The target was a SnoaL-like domain-containing protein from Actinomycetota, possibly a single domain of it.

Target sequence: MQLRFLAGISTAFAVKLLVMRALTLKLQRDIEALNNGNYRPLLSSFHRDAVLKFAEGDSRWSGTHRGRAEIEKFFQDFVAAGIKGQITEIYSGGAPWRMTLLARFDDNAHTPDGTELYSNRTVLLVRTRWGKIISQEDFFEDTTRIDAFEKKLRQL

Starting minibinder sequence: DDDDAFGNVKVDLDDDDDDVRAAIRVLEKNPRLLALALAMIAGMLIYMLRDDDDGDDDDDDDDEHEELLDRLARKFRDALRQ

Predicted structure:
């Protein structure tokens, strides 16, 4: 087995590690901004023709959101509802120009006095082109909690 | 296509500085591949961070950016095969 073969495989993986470090730092910054009410850094990561497929149900987030205007409305509703989120781990396959990401996302919302209104655990399946999100599918531990949260929000 | 050569990467929120250091050590051994890798990463970061709220001709600019990045990717893949 030749040294050049081994170095070539190691070099590609090394590039992937650096790319993923940069992407992860950006995503953490975007989620922190979102949690502080500023969804624009995260929204700019979506391609203009991106599709965001949220779990089916009876909430303002349910179903499929296509393009920047609908995805912006989605995140406006997210912020207005007081939902906070955290990414805990990311898996990535593919080359930098066409990555598929699986991300663990935990989200919750509370009243001002700290009473929990909603919490969930999610896997996000994200497809990208050069880091811009082309499609995102959100898979929830319990979609009935989302519908229940929507009913609480309508009473406010 | 050799996209599988980039492998699968797991990233935790905990700092992973050891992985970054290891990647730099590997890339230092291949200066031509390092230069192409840095160009791809820089170009990708510019594309990802670009604000396109101006409604004029942003769609055409995105297409041109992706074509430039795709050319860099082809050069990088060709260099990996040498």
């Amino acid at each position: 087995m030749q040294l050049r073969f081994l170095a070539g495989i190691s070099t590609a993986f090394a590039v992937k590690l650096l790319v993923m470090r940069a992407l992860t730092l950006k995503l953490q910054r975007d989620i922190e901004a979102l949690n502080n009410g500023n969804y624009r850094p995260l929204l700019s990561s979506f391609h203009r023709d991106a599709v965001l497929k949220f779990a089916e149900g009876d909430s303002r987030w349910s179903g499929t959101h296509r393009g920047r205007a609908e995805i912006e409305k989605f995140f406006q509703d997210f912020v207005a509802a007081g939902i906070k989120g955290q990414i805990t781990e990311i898996y990535s396959g593919g080359a930098p120009w066409r990555m598929t990401l699986l991300a663990r996302f935990d989200d919750n919302a509370h009243t001002p006095d700290g009473t929990e209104l909603y919490s969930n655990r999610t896997v996000l399946l994200v497809r990208t082109r050069w880091g811009k999100i082309i499609s995102q599918e959100d898979f929830f531990e319990d979609t009935t909690r989302i519908d229940a949260f929507e009913k609480k929000l309508r009473q406010l | 296509d050799d996209d599988d050569a980039f492998g699968n990467v797991k990233v935790d929120l905990d700092d992973d500085d050891d992985d970054v250091r290891a990647a730099i050590r590997v890339l230092e051994k291949n200066p031509r591949l390092l230069a192409l890798a840095l160009a791809m990463i820089a170009g990708m970061l510019i594309y990802m961070l670009r604000d396109d709220d101006d409604g004029d001709d942003d769609d055409d600019d995105d297409d041109e950016h992706e074509e430039l990045l795709d050319r860099l990717a082809r050069k990088f893949r060709d260099a990996l095969r040498q």

All structures and effects on binding described here are a model's predictions, and none was measured.

The interaction between the target and the V20A variant was predicted to suffer. V20, in the binder's second helix, had rested against target R21, whereas alanine only grazed R21 and L18. The shorter side chain probably covered too little of the arginine's aliphatic stem. The starting design remained the current lead.

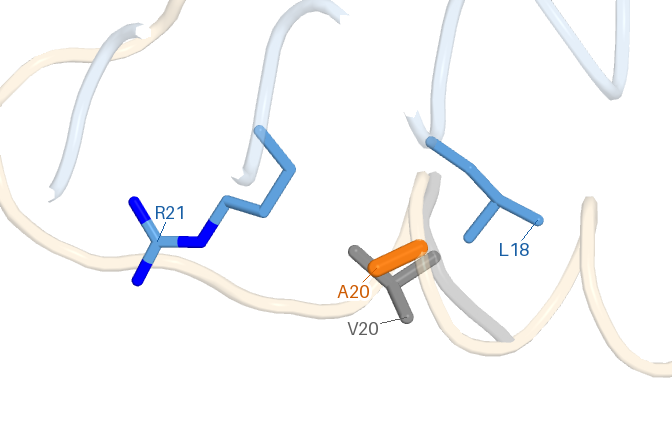
V20A is shown near target L18 and R21, with the old side chain gray, the new one orange and target residues blue. Here and below, any dashes link polar atoms that lie close in one sampled model; only those that persist from model to model count as bonds in the text.

The predicted effect of L27T+I41T was much weaker binding, and the model could not place this variant reliably. Binder L27, in the second helix, had contacted target A14, V15 and L18, while I41, in the third, had met target L18 and V19. Smaller, polar threonines presumably suited this hydrophobic face poorly, although neither swap was isolated.

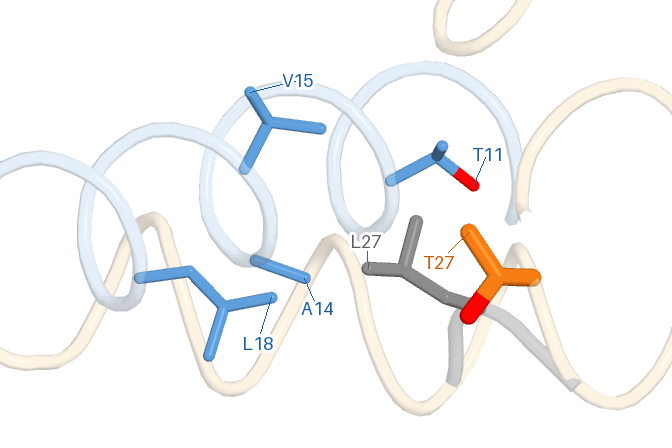
L27T is shown by target T11, A14, V15 and L18, with the variant overlaid on the earlier pose.

F6I+M44I was classified as strongly affinity-reducing in the prediction, with no dependable bound arrangement. F6, in the binder's first helix, had nestled among target A12, V15, K16, A95, P96 and W97. M44, in the third helix, had reached target V19 and W130. Isoleucine is also hydrophobic, so the loss may reflect shape, since it lacks both the ring's breadth and methionine's flexible reach.

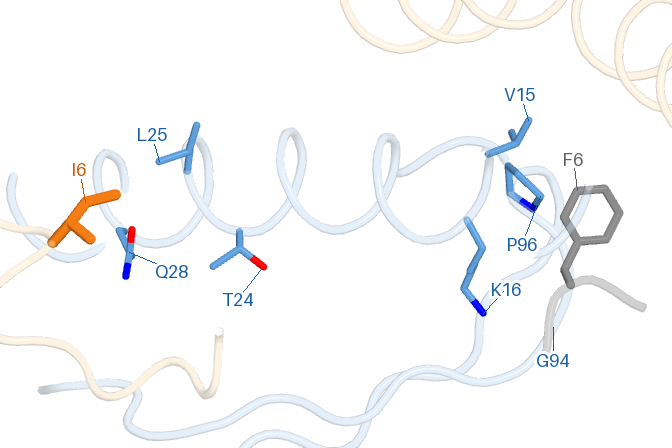
F6I is shown near target V15, K16 and P96, with the variant overlaid on the earlier pose.

The interaction with the M44V+A79V variant was expected to suffer greatly, and its placement was again uncertain. Binder A79, in the fourth helix, had made no consistent target contact. Both replacements for M44 were shorter and beta-branched, suggesting that bridging target V19 and W130 needed a long side chain, though each came with a second swap.

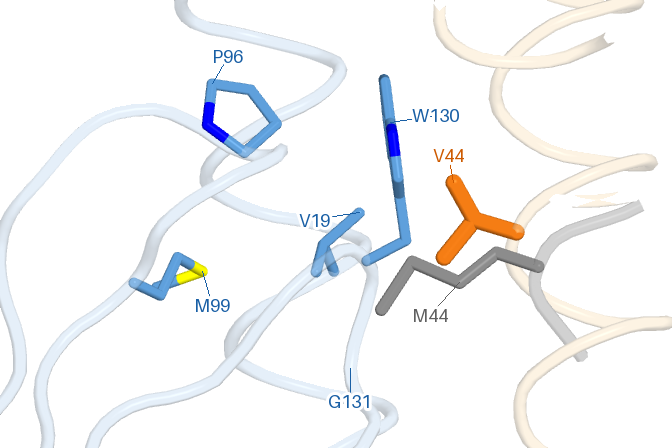
M44V is shown among target V19, P96, M99, W130 and G131.

The computed effect of A23V+A37L was far weaker binding, without a credible docked structure. Binder A23, in the second helix, had fitted against target A14, L17 and L18, and A37, in the third, against target V15. Enlarging one or both alanines may have crowded helices that approached the target closely.

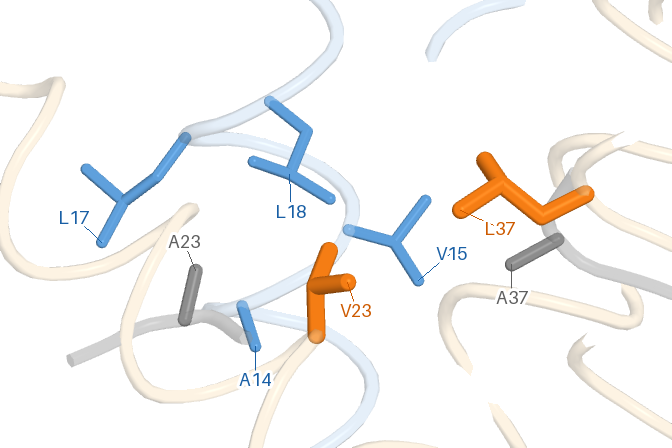
A23V+A37L is shown by target A14, V15, L17 and L18, with the variant overlaid on the earlier pose.

A73V was predicted to be strongly affinity-reducing, and it too left the binder's position unresolved. A73, in the binder's fourth helix, had lain against target W97 and W130. Because this swap came alone, the loss could be assigned to it. The two tryptophans probably left little room for a branched side chain, and valine also favors helices less than alanine does.

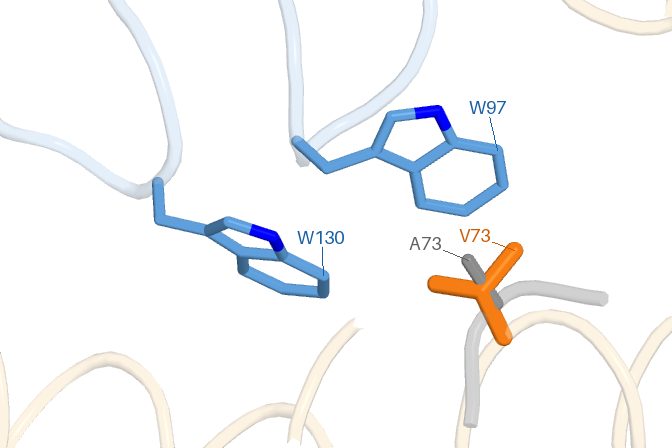
A73V is shown beside target W97 and W130.

The interaction between the target and the N8I variant was predicted to benefit. Position 8, in the binder's short strand, only brushed target F13, S92 and G93 with either side chain, so its own contacts did not explain the gain. Isoleucine favors extended backbones and may have steadied the strand where binder V9 paired with target S92. Binder M40 also gained contact with target W130. This variant became the current lead.

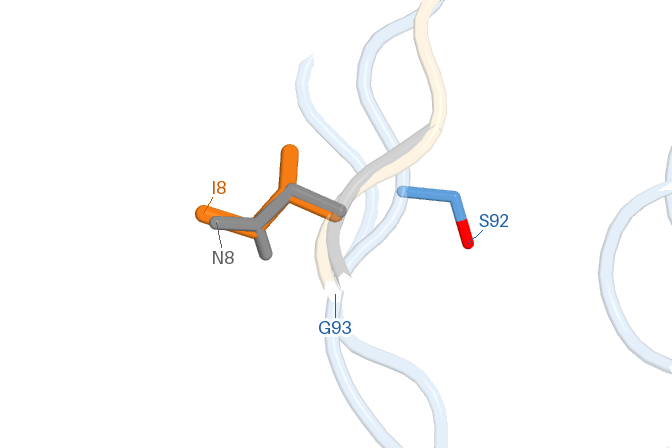
N8I is shown next to target S92 and G93.

The predicted effect of I8K+D58T was weaker binding. Lysine kept the same faint contacts with target F13, S92 and G93, and binder loop position 58 made no lasting contact before or after. Elsewhere, binder D70 lost its salt bridge to target R129. Lysine's lower strand preference would fit the explanation offered for N8I, but a contribution from D58T could not be excluded.

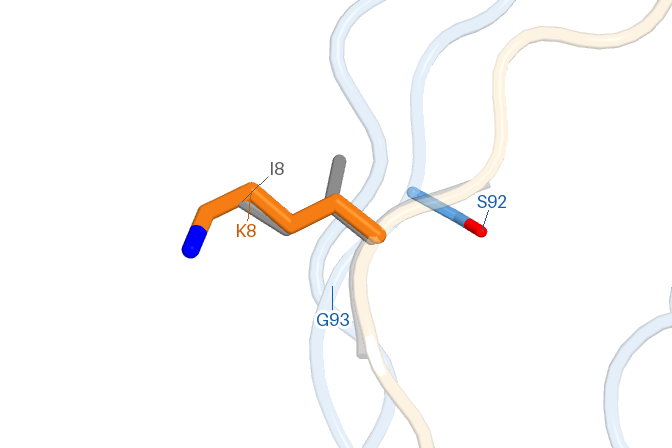
I8K is shown next to target S92 and G93.

D12Y was classified as affinity-neutral in the prediction. Neither aspartate nor tyrosine at this binder loop position engaged the target consistently, which probably explains why so large a chemical change mattered little. The swap was not retained.

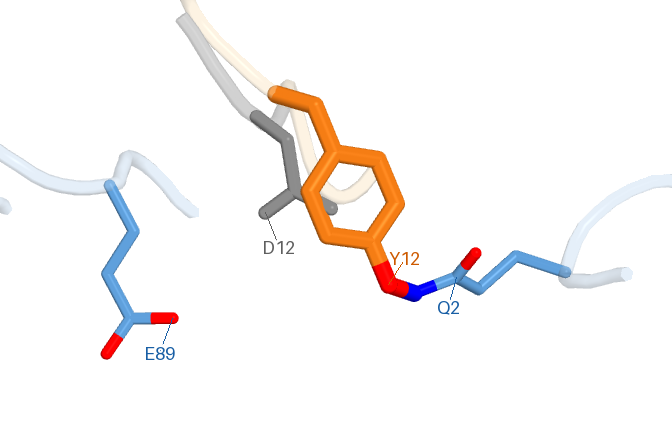
D12Y is shown with target Q2 and E89.

The interaction with the D51G+E66D variant was predicted to suffer severely. D51, at the end of the binder's third helix, had touched target S44 and formed a salt bridge with R68, whereas glycine kept only a marginal contact with R68. In the fourth helix, E66D removed light contacts with target H47, R129 and W130. Losing the charge pair and loosening the helix end offered a plausible, though unproven, explanation.

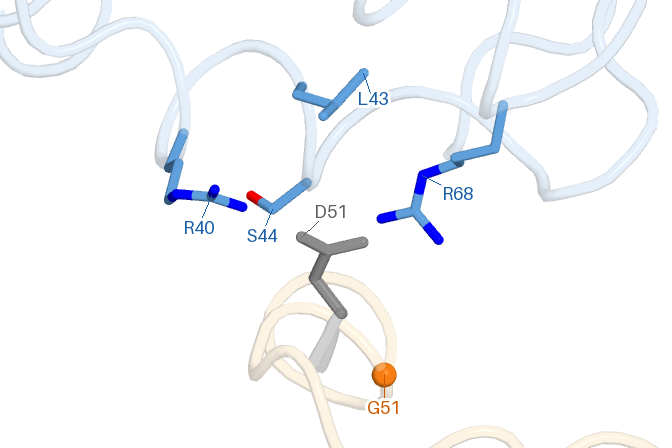
D51G is shown near target R40, L43, S44 and R68.

The expected effect of E66F+L80I was weaker binding. Phenylalanine made fuller contact with target H47, R129 and W130 than glutamate had, and position 80, in the same binder helix, still met target T11. Binder F6, however, lost contact with target V15. The added aromatic contact thus brought no net benefit, perhaps because an acid better suited the neighboring arginine or because isoleucine disturbed the helix.

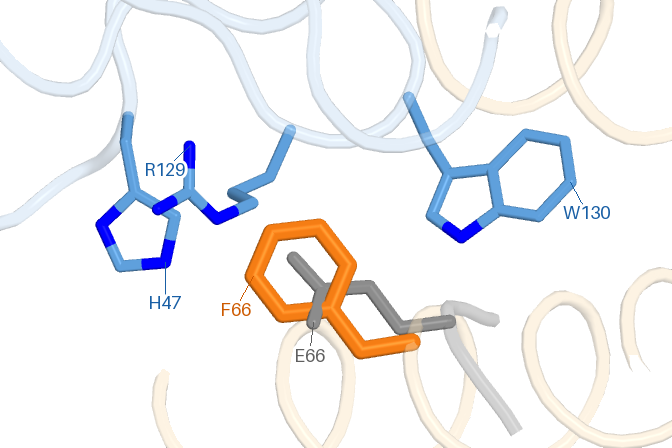
E66F is shown against target H47, R129 and W130.

V26Q+E66A was computed to be roughly affinity-neutral. In the binder's second helix, glutamine kept valine's contact with target A14, exchanged I9 for S10 and hydrogen-bonded to T11. Alanine at position 66 merely skimmed target W130. Binder L27 and A37 lost contact with target A14 and V15, respectively, and the salt bridge from binder D70 to target R129 disappeared. Gains and losses may have canceled, and the current lead stood.

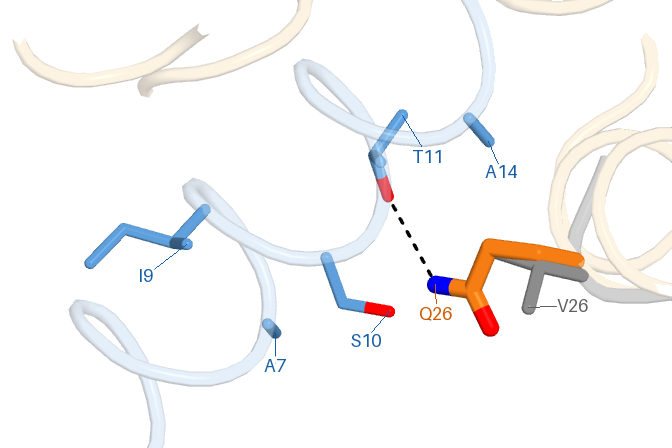
V26Q is shown by target I9, S10, T11 and A14.

The interaction between the target and the D15N+M48V variant was predicted to benefit. Binder loop residue 15 gave up a slight contact with target R21. In the third helix, valine kept methionine's contacts with target K26 and G131, lost L23 and gained a backbone hydrogen bond to S44. The smaller residue may have let the helix settle closer, although removing a charge from the acidic loop could also have helped. Both swaps entered the current lead.

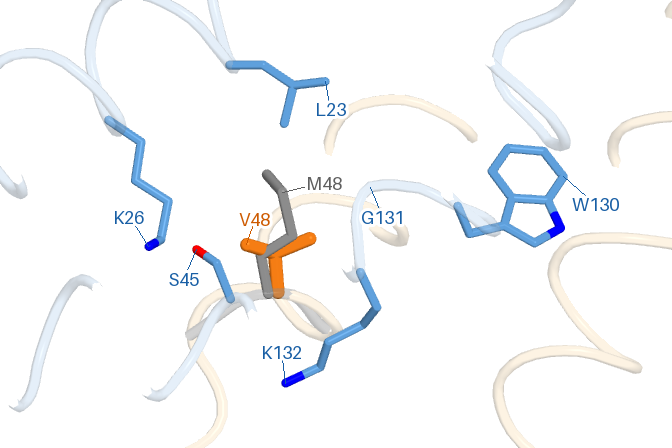
M48V is shown among target L23, K26, S45, W130, G131 and K132.

The computed effect of D16S+A23E was much weaker binding. Serine dropped the binder loop's faint contact from position 16 to target R21. Glutamate at position 23 still met target A14, L17 and L18 and formed a salt bridge with R21, but binder D17 lost its own bridge to that arginine. Binder D19 also parted from target L17, and binder V11 from target I90. As with A23V, a larger residue may have fitted poorly, here also bringing charge onto a nonpolar patch, although neither swap was tested alone.

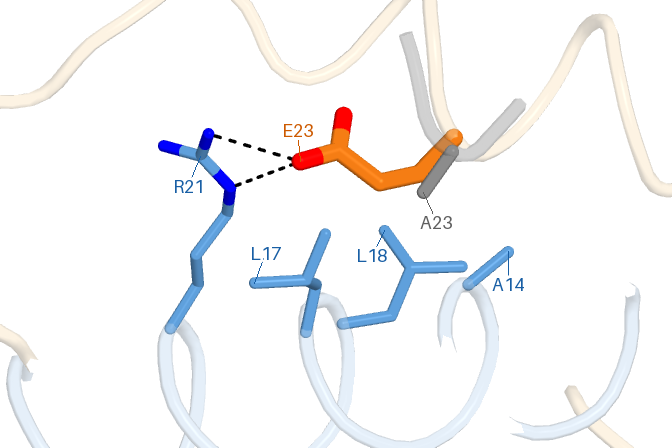
A23E is shown against target A14, L17, L18 and R21.

D52E+F76L was predicted to be affinity-enhancing. In the loop after the binder's third helix, D52 had paired with target R68. The longer glutamate instead formed salt bridges with target K26 and R29 and touched P41 and S44, despite lying near the like-charged D30. In the fourth helix, leucine only lightly met target V15 and W97, where phenylalanine had pressed against V15. Binder V26 and L27 gained contact with target T11, and binder M40 with target P96. The new charge pairs, the repacking or both may have helped, and this variant became the current lead.

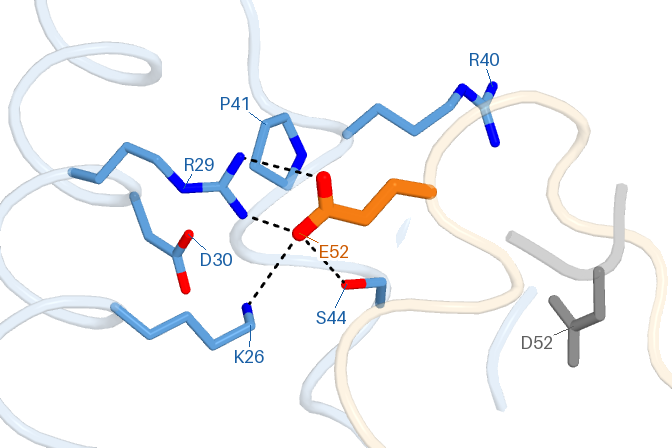
D52E is shown with target K26, R29, D30, R40, P41 and S44, with the old binder overlaid on the new pose.

The interaction with the D19A variant was expected to be essentially unaffected. Both side chains contacted target L17 from the binder's second helix, suggesting that the carboxylate added little against this nonpolar neighbor. Binder D57 lost a salt bridge to target R68 without an evident cost. The swap was not retained.

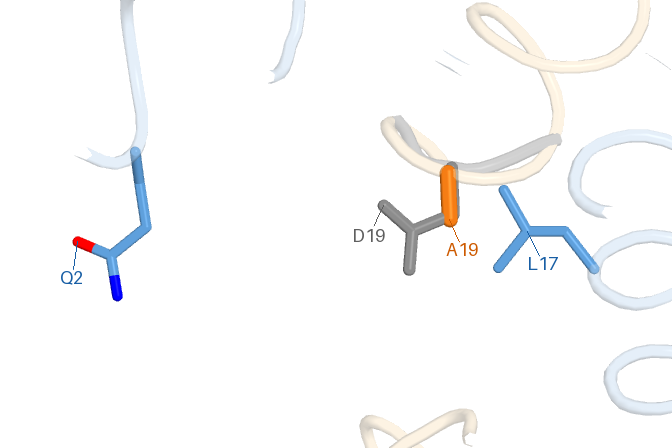
D19A is shown with target Q2 and L17.

The best design overall carried N8I+D15N+M48V+D52E+F76L. It was predicted to bind far better than the starting design, with a confidently modeled interface.

Final sequence: DDDDAFGIVKVDLDNDDDDVRAAIRVLEKNPRLLALALAMIAGMLIYVLRDEDDGDDDDDDDDEHEELLDRLARKLRDALRQ

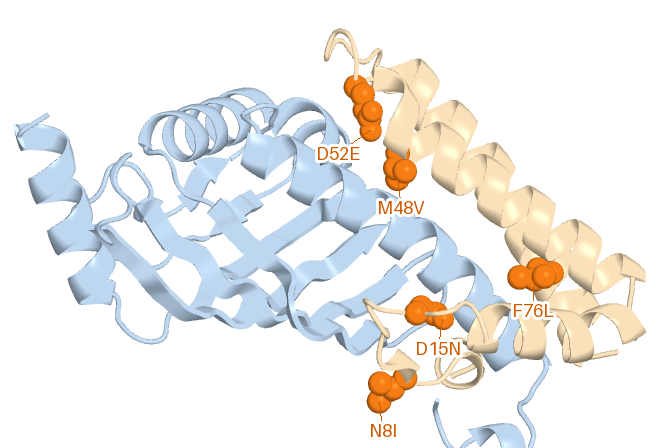
The final complex is shown with the target pale blue, the binder pale orange and side chains differing from the start as orange spheres.

Taken together, the predictions favored a closely fitted hydrophobic surface over the target helix from T11 to A22 and around target P96, W97 and W130. The binder supplied it through aromatic F6, aliphatic V20, L27 and I41, and long, flexible M44, with alanines at the tight positions 23, 37 and 73. Beside it, binder V9 and V11 made backbone hydrogen bonds to target S92 and I90, and isoleucine was preferred at position 8.

Around this core, the predictions favored acids facing basic target residues, notably binder D17 by target R21, D51 by R68 and K132, E52 by K26 and R29, and D70 by R129. Valine suited binder position 48 and leucine position 76, while positions 12 and 19 tolerated the swaps tried. The changes to avoid were enlarging the interface alanines, making the core side chains shorter or polar, and removing the acid at position 51, although only V20A and A73V were isolated among these. An added aromatic contact or salt bridge did not ensure better predicted binding when existing contacts were lost.